The surface that this nanobody covered on its target, a fimbrial protein from Enterobacterales, was a patchwork of loops and short stretches of strand, mixing hydrophobic and polar side chains. Every structure and outcome below is a computed prediction, plausible but untested by experiment.

Target sequence: MYLSLNITVPQTCSINAGQTVIVDFGNISTGAFKTAGARAQNINPKESTLSVTCDNIASGTNLNMRLQANNVAGNIVISDNSDVGFIVTDSSDKELTPNSLSSFIPFSLDGNTRANARIRVYPASVTGIRPDEGPVTSQAYLRIDFP

Starting nanobody: QVQLVESGGGLVQAGGSLRLSCAVSGRTDSIKVLGWFRQAPGKEREFVATISRNGAFTLYADSVKGRFTISRDTAKNMVFLQMNSLKIEDTALYYCAVAISKRSVNFEDESSYAYWGQGTQVTVSS

Modelled complex:
Amino acid sequence: MYLSLNITVPQTCSINAGQTVIVDFGNISTGAFKTAGARAQNINPKESTLSVTCDNIASGTNLNMRLQANNVAGNIVISDNSDVGFIVTDSSDKELTPNSLSSFIPFSLDGNTRANARIRVYPASVTGIRPDEGPVTSQAYLRIDFP
Amino acid sequence: QVQLVESGGGLVQAGGSLRLSCAVSGRTDSIKVLGWFRQAPGKEREFVATISRNGAFTLYADSVKGRFTISRDTAKNMVFLQMNSLKIEDTALYYCAVAISKRSVNFEDESSYAYWGQGTQVTVSS
């Protein structure tokens, strides 16, 4: 099972690792998805680091990263299996609320106008119903903008 | 084949409460989720709330969160919508709907729902 993340940045900035990040959990037991709205039991998160480089921007400039998705329940990005989704957090496990202007990961450019933004991704149960076996995929968007 | 019959609509003053019911019959073992949608005159039909077959999962439109509660009675094959603190903007024809698939489902998208009732009118007056 995997989450595909499409990343957008301000026009004066770029992402070093490309515009799409795949977060792949491989095979996960369907028994891990027991409680509606909860992270999958005994599954470690996957971490991704987004390297941002900007031109013609002052060092120390603040940036915000927000989560967007078309199919959501609370903080869960729902997959193509409606029992299963993904929760995206910051590096301190604070959950992002998709499509919320008040839910973001703040970060700042360093002296070289570069920054690393880090996320964690957890598989999650949407319904608390044990999902059917099979492939699970989802798509979401990370938008990086100025405050 | 699933049949849905809504009831409990009517005229209510703003700030008031109303409880809608949906009786579900036919091949009820195929149902995965049940939902409420509404359509105001001259507007597109919009999502209100959904509940999973087991009742453990609910989802609400932002416009109704904290005011509306979806529930179900599985023994009676019923789904309910308790509407509190009603506003004039809640005036609409309210539909019960069911989804029979868990694949490529968006709970807020009417295209994910296979069977629909005829609707019950809710009118909120000042």
């Amino acid at each position: 099972m995997y989450l595909s993340l499409n990343i957008t940045v301000p026009q004066t900035c770029s992402i070093n690792a490309g515009q799409t990040v795949i977060v792949d959990f491989g095979n996960i037991s369907t028994g891990a998805f027991k409680t509606a709205g909860a992270r999958a039991q005994n599954i470690n998160p996957k971490e991704s680091t987004l390297s941002v480089t900007c031109d013609n921007i002052a060092s120390g400039t603040n940036l915000n990263m927000r989560l967007q998705a078309n199919n959501v329940a609370g903080n869960i990005v729902i997959s193509d299996n409606s029992d299963v989704g993904f929760i995206v957090t910051d590096s301190s496990d604070k959950e992002l609320t998709p499509n919320s202007l008040s839910s973001f990961i703040p970060f700042s450019l360093d002296g070289n106008t570069r920054a690393n933004a880090r996320i964690r991704v957890y598989p999650a149960s949407v319904t608390g119903i044990r999902p059917d076996e099979g492939p699970v995929t989802s798509q979401a968007y990370l938008r990086i903008d100025f405050p | 084949q699933v049949q849905l019959v809504e009831s409990g609509g009517g005229l209510v003053q703003a700030g008031g409460s109303l409880r809608l019911s949906c009786a579900v019959s036919g091949r009820t073992d195929s149902i995965k989720v049940l939902g409420w949608f509404r359509q105001a005159p001259g507007k597109e039909r919009e999502f209100v709330a959904t509940i999973s077959r087991n009742g453990a999962f609910t989802l609400y439109a932002d416009s109704v969160k904290g005011r509306f509660t979806i529930s179900r009675d599985t023994a009676k094959n019923m789904v309910f919508l308790q509407m509190n603190s009603l506003k004039i903007e809640d005036t609409a024809l309210y539909y019960c709907a069911v989804a029979i698939s868990k694949r490529s489902v968006n709970f807020e998208d009417e295209s994910s729902y296979a069977y629909w009732g005829q609707g019950t009118q809710v009118t909120v007056s000042s």

Residues are numbered sequentially along each chain, without an antibody numbering scheme. Initially, the binder's CDR2 loop lay against target Ala73, Val126, Thr127 and Ile129, while CDR3 ran past Asn70, Asn71, Ile78 and Asp80 through Asp83. Each candidate was built from and compared with the reference, the best design so far.

## Candidate 1: Arg103 to Leu

Substituting Leu for Arg103 in CDR3 was predicted to weaken binding. The arginine had formed a salt bridge with target Asp80, rested against Asn81 and hydrogen-bonded to the Pro135 backbone. Leucine, with neither charge nor side-chain donors, only grazed Asp80. A new salt bridge from binder Lys102 to target Asp132 apparently could not compensate.

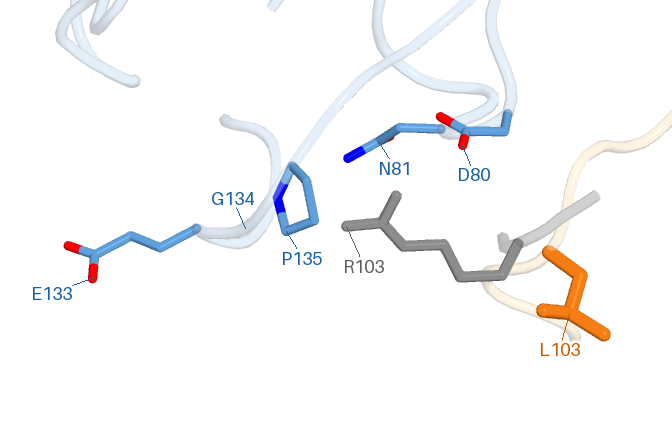
Arg103 to Leu near Asp80, Asn81 and Pro135, with the old side chain gray, the new one orange and target residues blue. Throughout, dashed lines are the polar contacts of just the one model drawn; the text counts only contacts that most of the models share.

## Candidate 2: Arg103 to Val

For Arg103 to Val, the computed call was weaker binding than the reference. Valine lost the same interactions and merely brushed target Ser82. Despite added contacts from binder Arg53 and Ser104, this polar site seemed to need arginine's reach and charge.

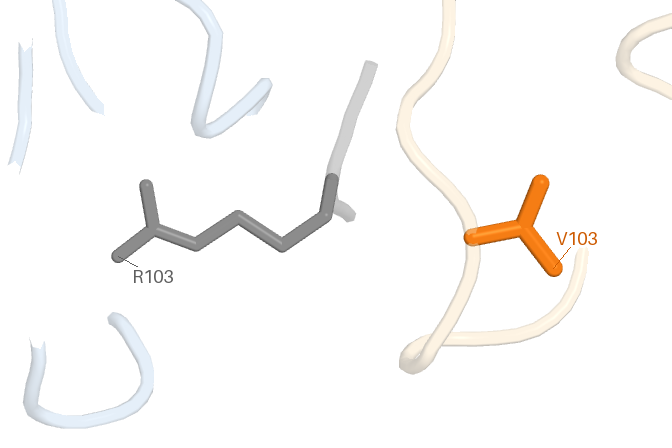
Arg103 to Val, with the old binder laid onto the new pose and no target residue near enough to draw.

## Candidate 3: Lys102 to Asn, Phe107 to Ser

The binder carrying Lys102 to Asn and Phe107 to Ser, both in CDR3, was predicted to fall far short of the reference. Lysine had hydrogen-bonded to target Ser82 and paired with Asp83, while phenylalanine had packed against Ile78 and Ser82. No reliable pose emerged, and losing either the charge or the ring could have been responsible.

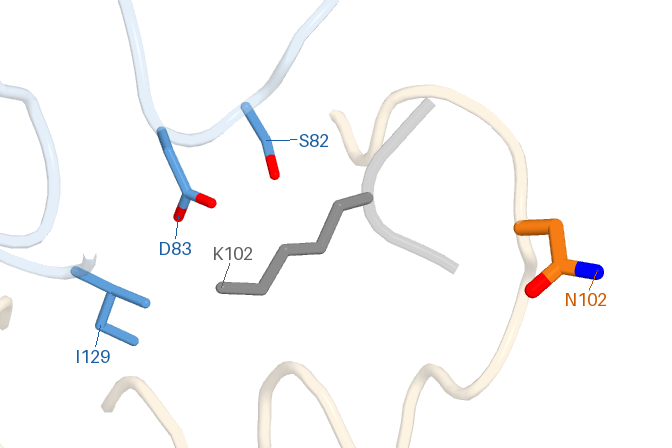
Lys102 to Asn, laid onto the reference pose near Ser82, Asp83 and Ile129.

## Candidate 4: Ala99 to Leu, Ser104 to Asn

With Ala99 to Leu and Ser104 to Asn in CDR3, predicted binding improved. Position 99 made no lasting target contact either way, and position 104 kept its backbone-to-backbone hydrogen bond with target Asp80. The contacts did not explain the gain, though a better-supported loop was one possibility. Both substitutions were carried into the new reference.

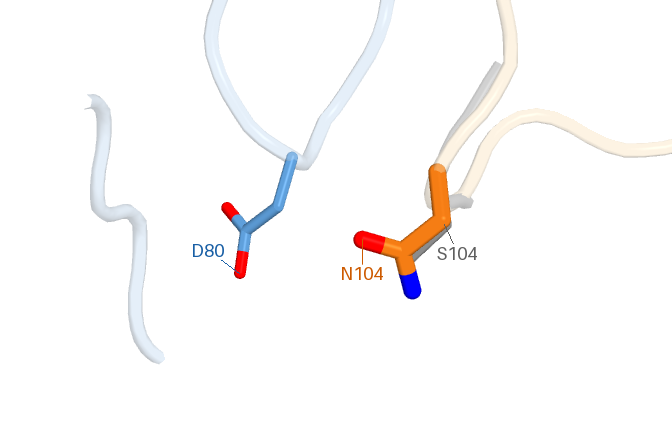
Ser104 to Asn beside target Asp80.

## Candidate 5: Ser52 to Tyr

The Ser52 to Tyr form was expected to grip the target far less tightly. This small CDR2 residue had just skimmed target Thr127 and Ile129. The variant could not be placed confidently, perhaps because the ring needed more room than the site offered.

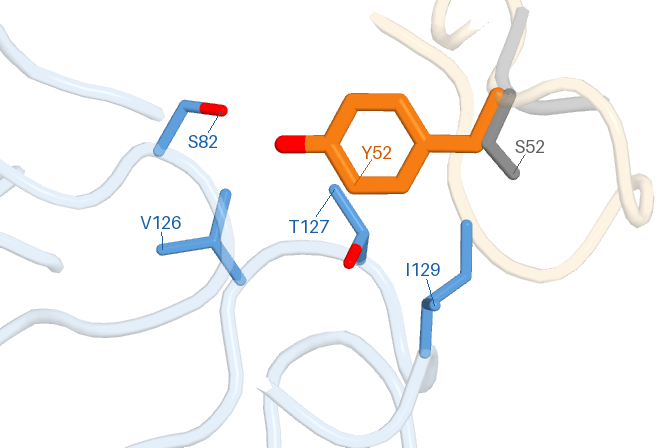
Ser52 to Tyr, laid onto the reference pose near Val126, Thr127 and Ile129.

## Candidate 6: Ala56 to Asn, Arg103 to Glu

Adding Ala56 to Asn and Arg103 to Glu made modelled binding much weaker. Ala56, in CDR2, had lightly touched target Ala36 and Thr127. No dependable pose was found. Glutamate in place of the arginine could repel target Asp80, which fitted the earlier losses at 103, but Asn56 may also have contributed.

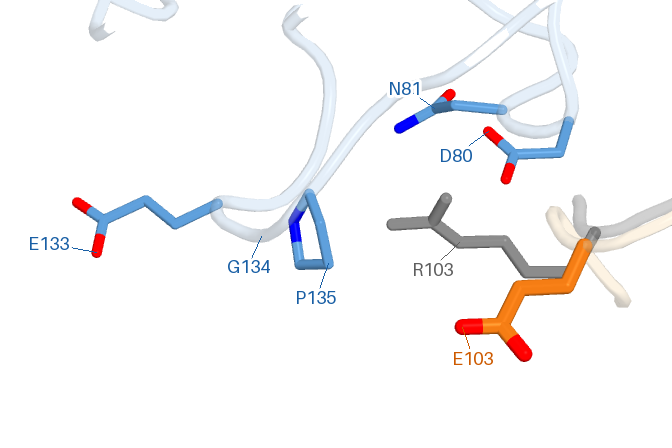
Arg103 to Glu near target Asp80, Asn81 and Pro135.

## Candidate 7: Arg53 to Tyr, Asn106 to Thr

For Arg53 to Tyr with Asn106 to Thr, the prediction was essentially unchanged binding. Neither residue at CDR2 position 53 held a steady target contact, and threonine in CDR3 leaned on target Asn71 as asparagine had. Binder Val105 gained packing against Ser82, but the reference stayed.

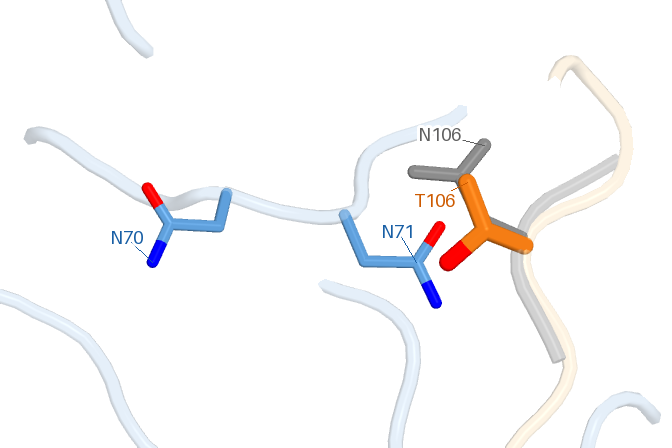
Asn106 to Thr beside target Asn70 and Asn71.

## Candidate 8: Glu108 to Phe

Carrying Glu108 to Phe in CDR3, the binder underperformed the reference in predicted binding. Both side chains only grazed target Val72, so the ring found little to bury itself against. Binder Lys102 gained a salt bridge with target Asp132, and the contacts left the decline unexplained.

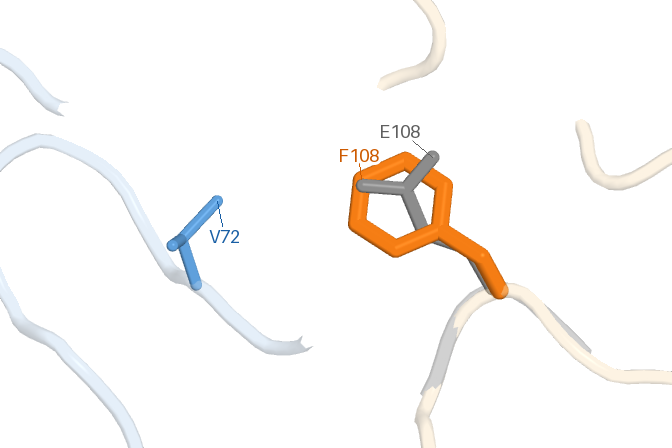
Glu108 to Phe beside target Val72.

## Candidate 9: Leu59 to Tyr, Lys102 to His

For the Leu59 to Tyr, Lys102 to His variant, computed binding deteriorated sharply. Tyrosine preserved CDR2's packing on target Ala73. Histidine kept the backbone-to-backbone bond with Ser82 but lost lysine's other contacts, while binder Lys32 in CDR1 took over the Asp83 salt bridge. Either the lost contacts or tyrosine's bulk could have been costly.

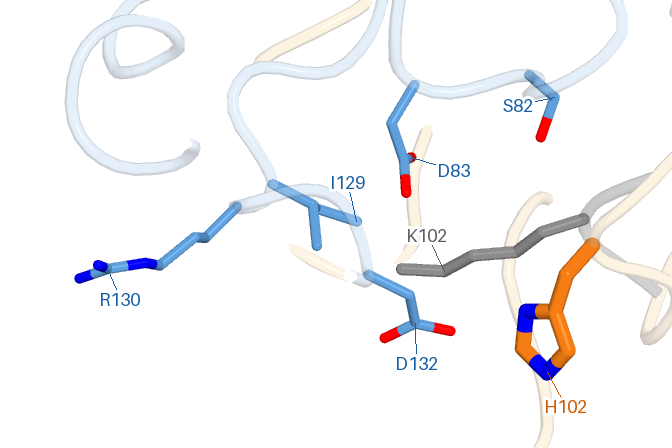
Lys102 to His near target Ser82, Asp83 and Asp132.

## Candidate 10: Phe107 to Leu

The Phe107 to Leu form was predicted to hold the target much more loosely. Phenylalanine had sat against target Ile78 and Ser82, and leucine yielded no trustworthy pose. This lone substitution suggested that hydrophobicity was not enough, and that the ring's size and flat shape mattered.

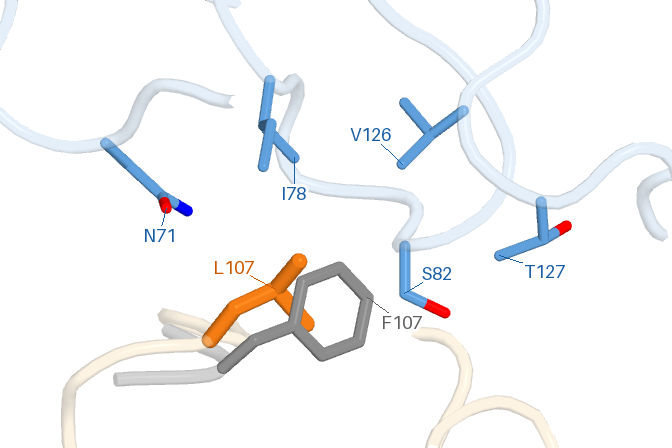
Phe107 to Leu among target Ile78, Ser82, Val126 and Thr127.

## Candidate 11: Ser52 to Glu, Phe57 to Leu

Introducing Ser52 to Glu and Phe57 to Leu in CDR2 greatly weakened predicted binding. Glutamate pressed against target Thr127 and Ile129, bringing a charge to uncharged neighbors. Leucine barely reached Ala73 and Val126, where phenylalanine had covered both and Thr127. Either change plausibly hurt.

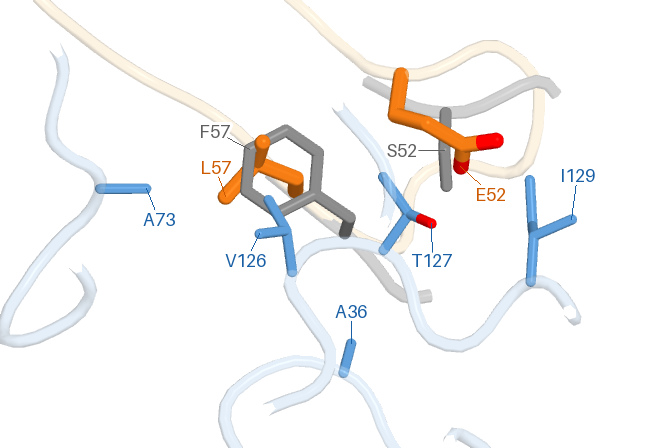
Ser52 to Glu and Phe57 to Leu near target Ala73, Val126, Thr127 and Ile129.

## Candidate 12: Glu108 to Tyr

For Glu108 to Tyr, the computed verdict was weaker binding. Tyrosine brushed target Asn71 as well as Val72 without settling against either. As with phenylalanine, an aromatic ring seemed ill suited to this edge of the interface.

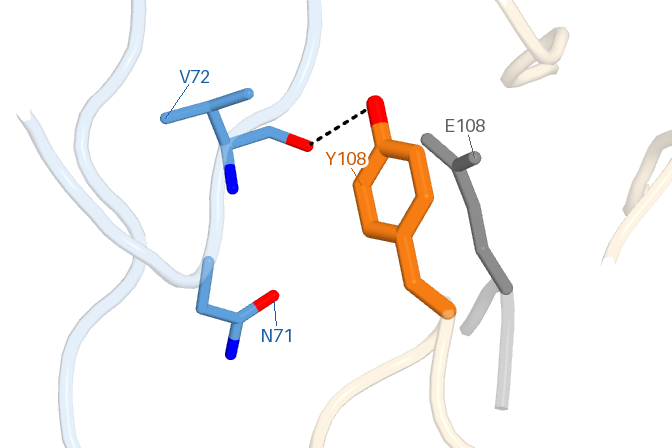
Glu108 to Tyr beside target Asn71 and Val72.

## Candidate 13: Val105 to Leu, Phe107 to Tyr

With Val105 to Leu and Phe107 to Tyr in CDR3, the binder was predicted to trail the reference badly. Leucine kept the backbone hydrogen bond to target Asn71 and added packing on Ser82. Tyrosine retained the ring's packing and hydrogen-bonded to Ser82. However, binder Lys102 lost its Ser82 bonds and its packing on Asp83, which gained Lys32 as a partner. The new contacts may have come at the expense of the loop's fit.

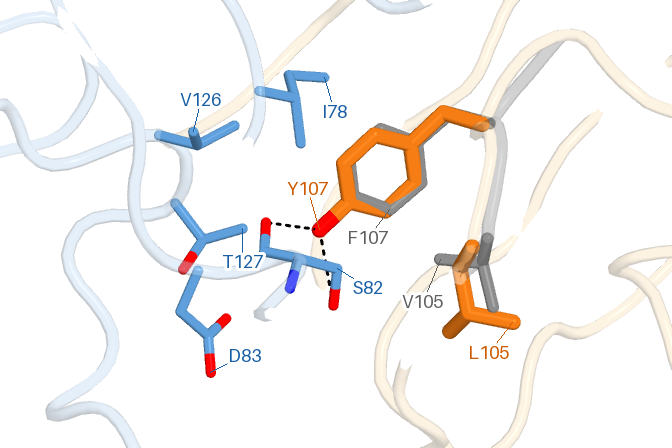
Val105 to Leu and Phe107 to Tyr near target Ile78, Ser82 and Asp83.

## Candidate 14: Asn54 to Glu

For the Asn54 to Glu variant, predicted binding stayed about level. This CDR2 position lost its packing on target Ile129, and the Asp83 salt bridge passed from binder Lys102 to Lys32. Neither original contact looked essential, and the reference was retained.

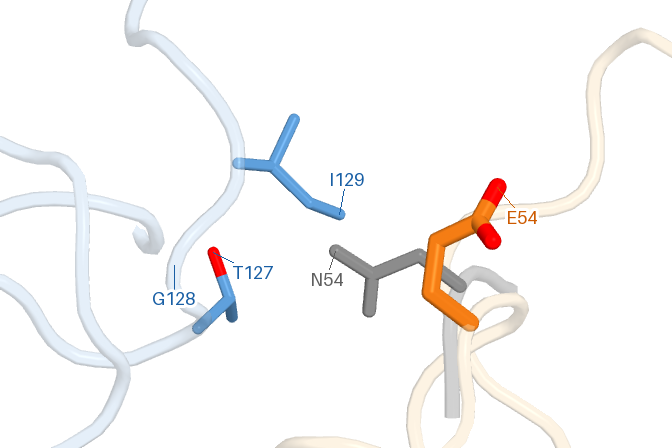
Asn54 to Glu near target Thr127, Gly128 and Ile129.

## Candidate 15: Phe57 to Tyr, Asn104 to Gln

The form with Phe57 to Tyr and Asn104 to Gln was expected to bind far less tightly. Its pose was too uncertain to read. A hydroxyl might have disrupted the ring's fit against target Ala73, Val126 and Thr127, or glutamine might have disturbed the backbone bond to Asp80.

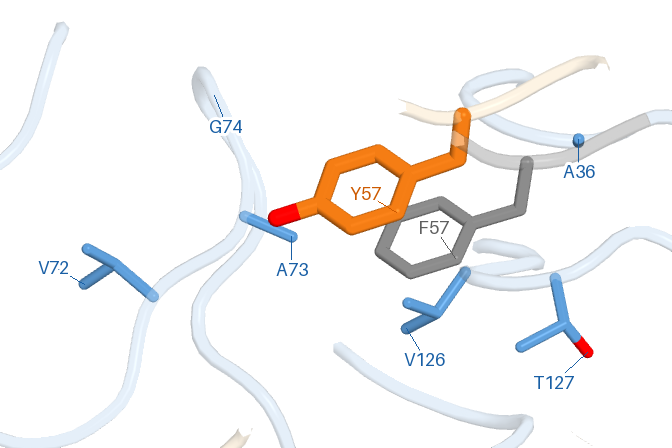
Phe57 to Tyr, with target Ala73, Val126 and Thr127 nearby.

## Candidate 16: Glu108 to Gln

Adding Glu108 to Gln was predicted to tighten binding. Glutamine still only grazed target Val72, but binder Phe107 gained packing on Thr127, and Lys32 replaced Lys102 at Asp83. Removing the charge could not be the whole explanation, since both aromatics had done that too. A neutral, polar residue of similar size may have let the loop settle. This candidate became the reference.

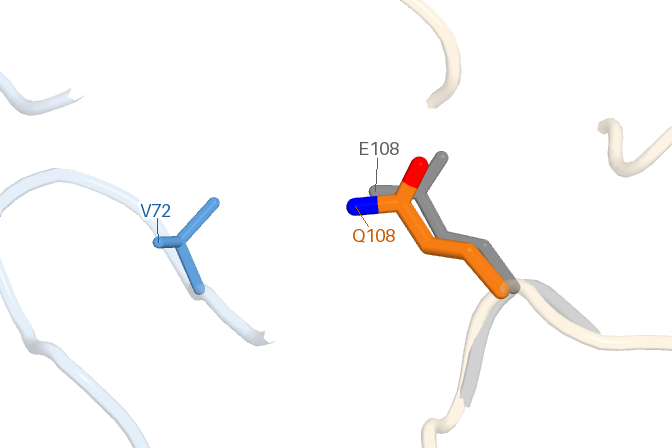
Glu108 to Gln beside target Val72.

## What the predictions favored

The best design combined Ala99 to Leu, Ser104 to Asn and Glu108 to Gln. It was predicted to bind far better than the starting nanobody, with moderate confidence in the modelled interface.

Final nanobody: QVQLVESGGGLVQAGGSLRLSCAVSGRTDSIKVLGWFRQAPGKEREFVATISRNGAFTLYADSVKGRFTISRDTAKNMVFLQMNSLKIEDTALYYCAVLISKRNVNFQDESSYAYWGQGTQVTVSS

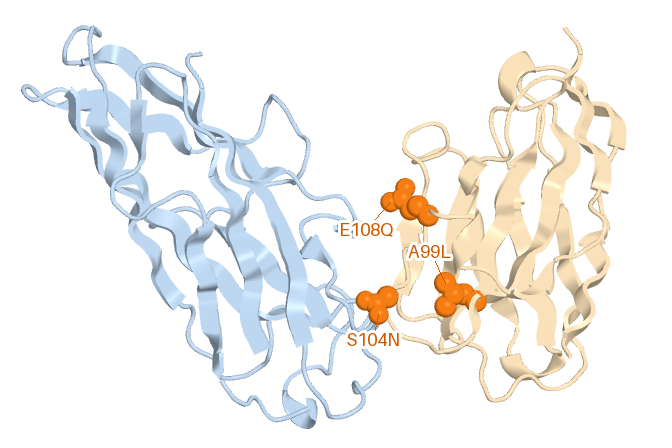
The final complex, with the target pale blue, the binder pale orange and the substituted side chains as orange spheres.

The predictions favored a long, positive side chain at binder position 103, facing target Asp80, and phenylalanine at 107, against Ile78, Ser82 and Thr127. Phe57 and Leu59 covered the patch around target Ala73, although neither was substituted alone. The backbone at binder positions 104 and 105 hydrogen-bonded to target Asp80 and Asn71, and a lysine, ultimately Lys32, paired with Asp83. Position 108 did best with neutral, polar glutamine, and Leu99 with Asn104 helped as a pair.

The changes to avoid were aliphatic residues at 103, a smaller side chain at 107, bulk at 52 and aromatic rings at 108. Overall, the predictions favored preserving the central arginine and phenylalanines while adjusting CDR3 side chains that made little direct contact with the target.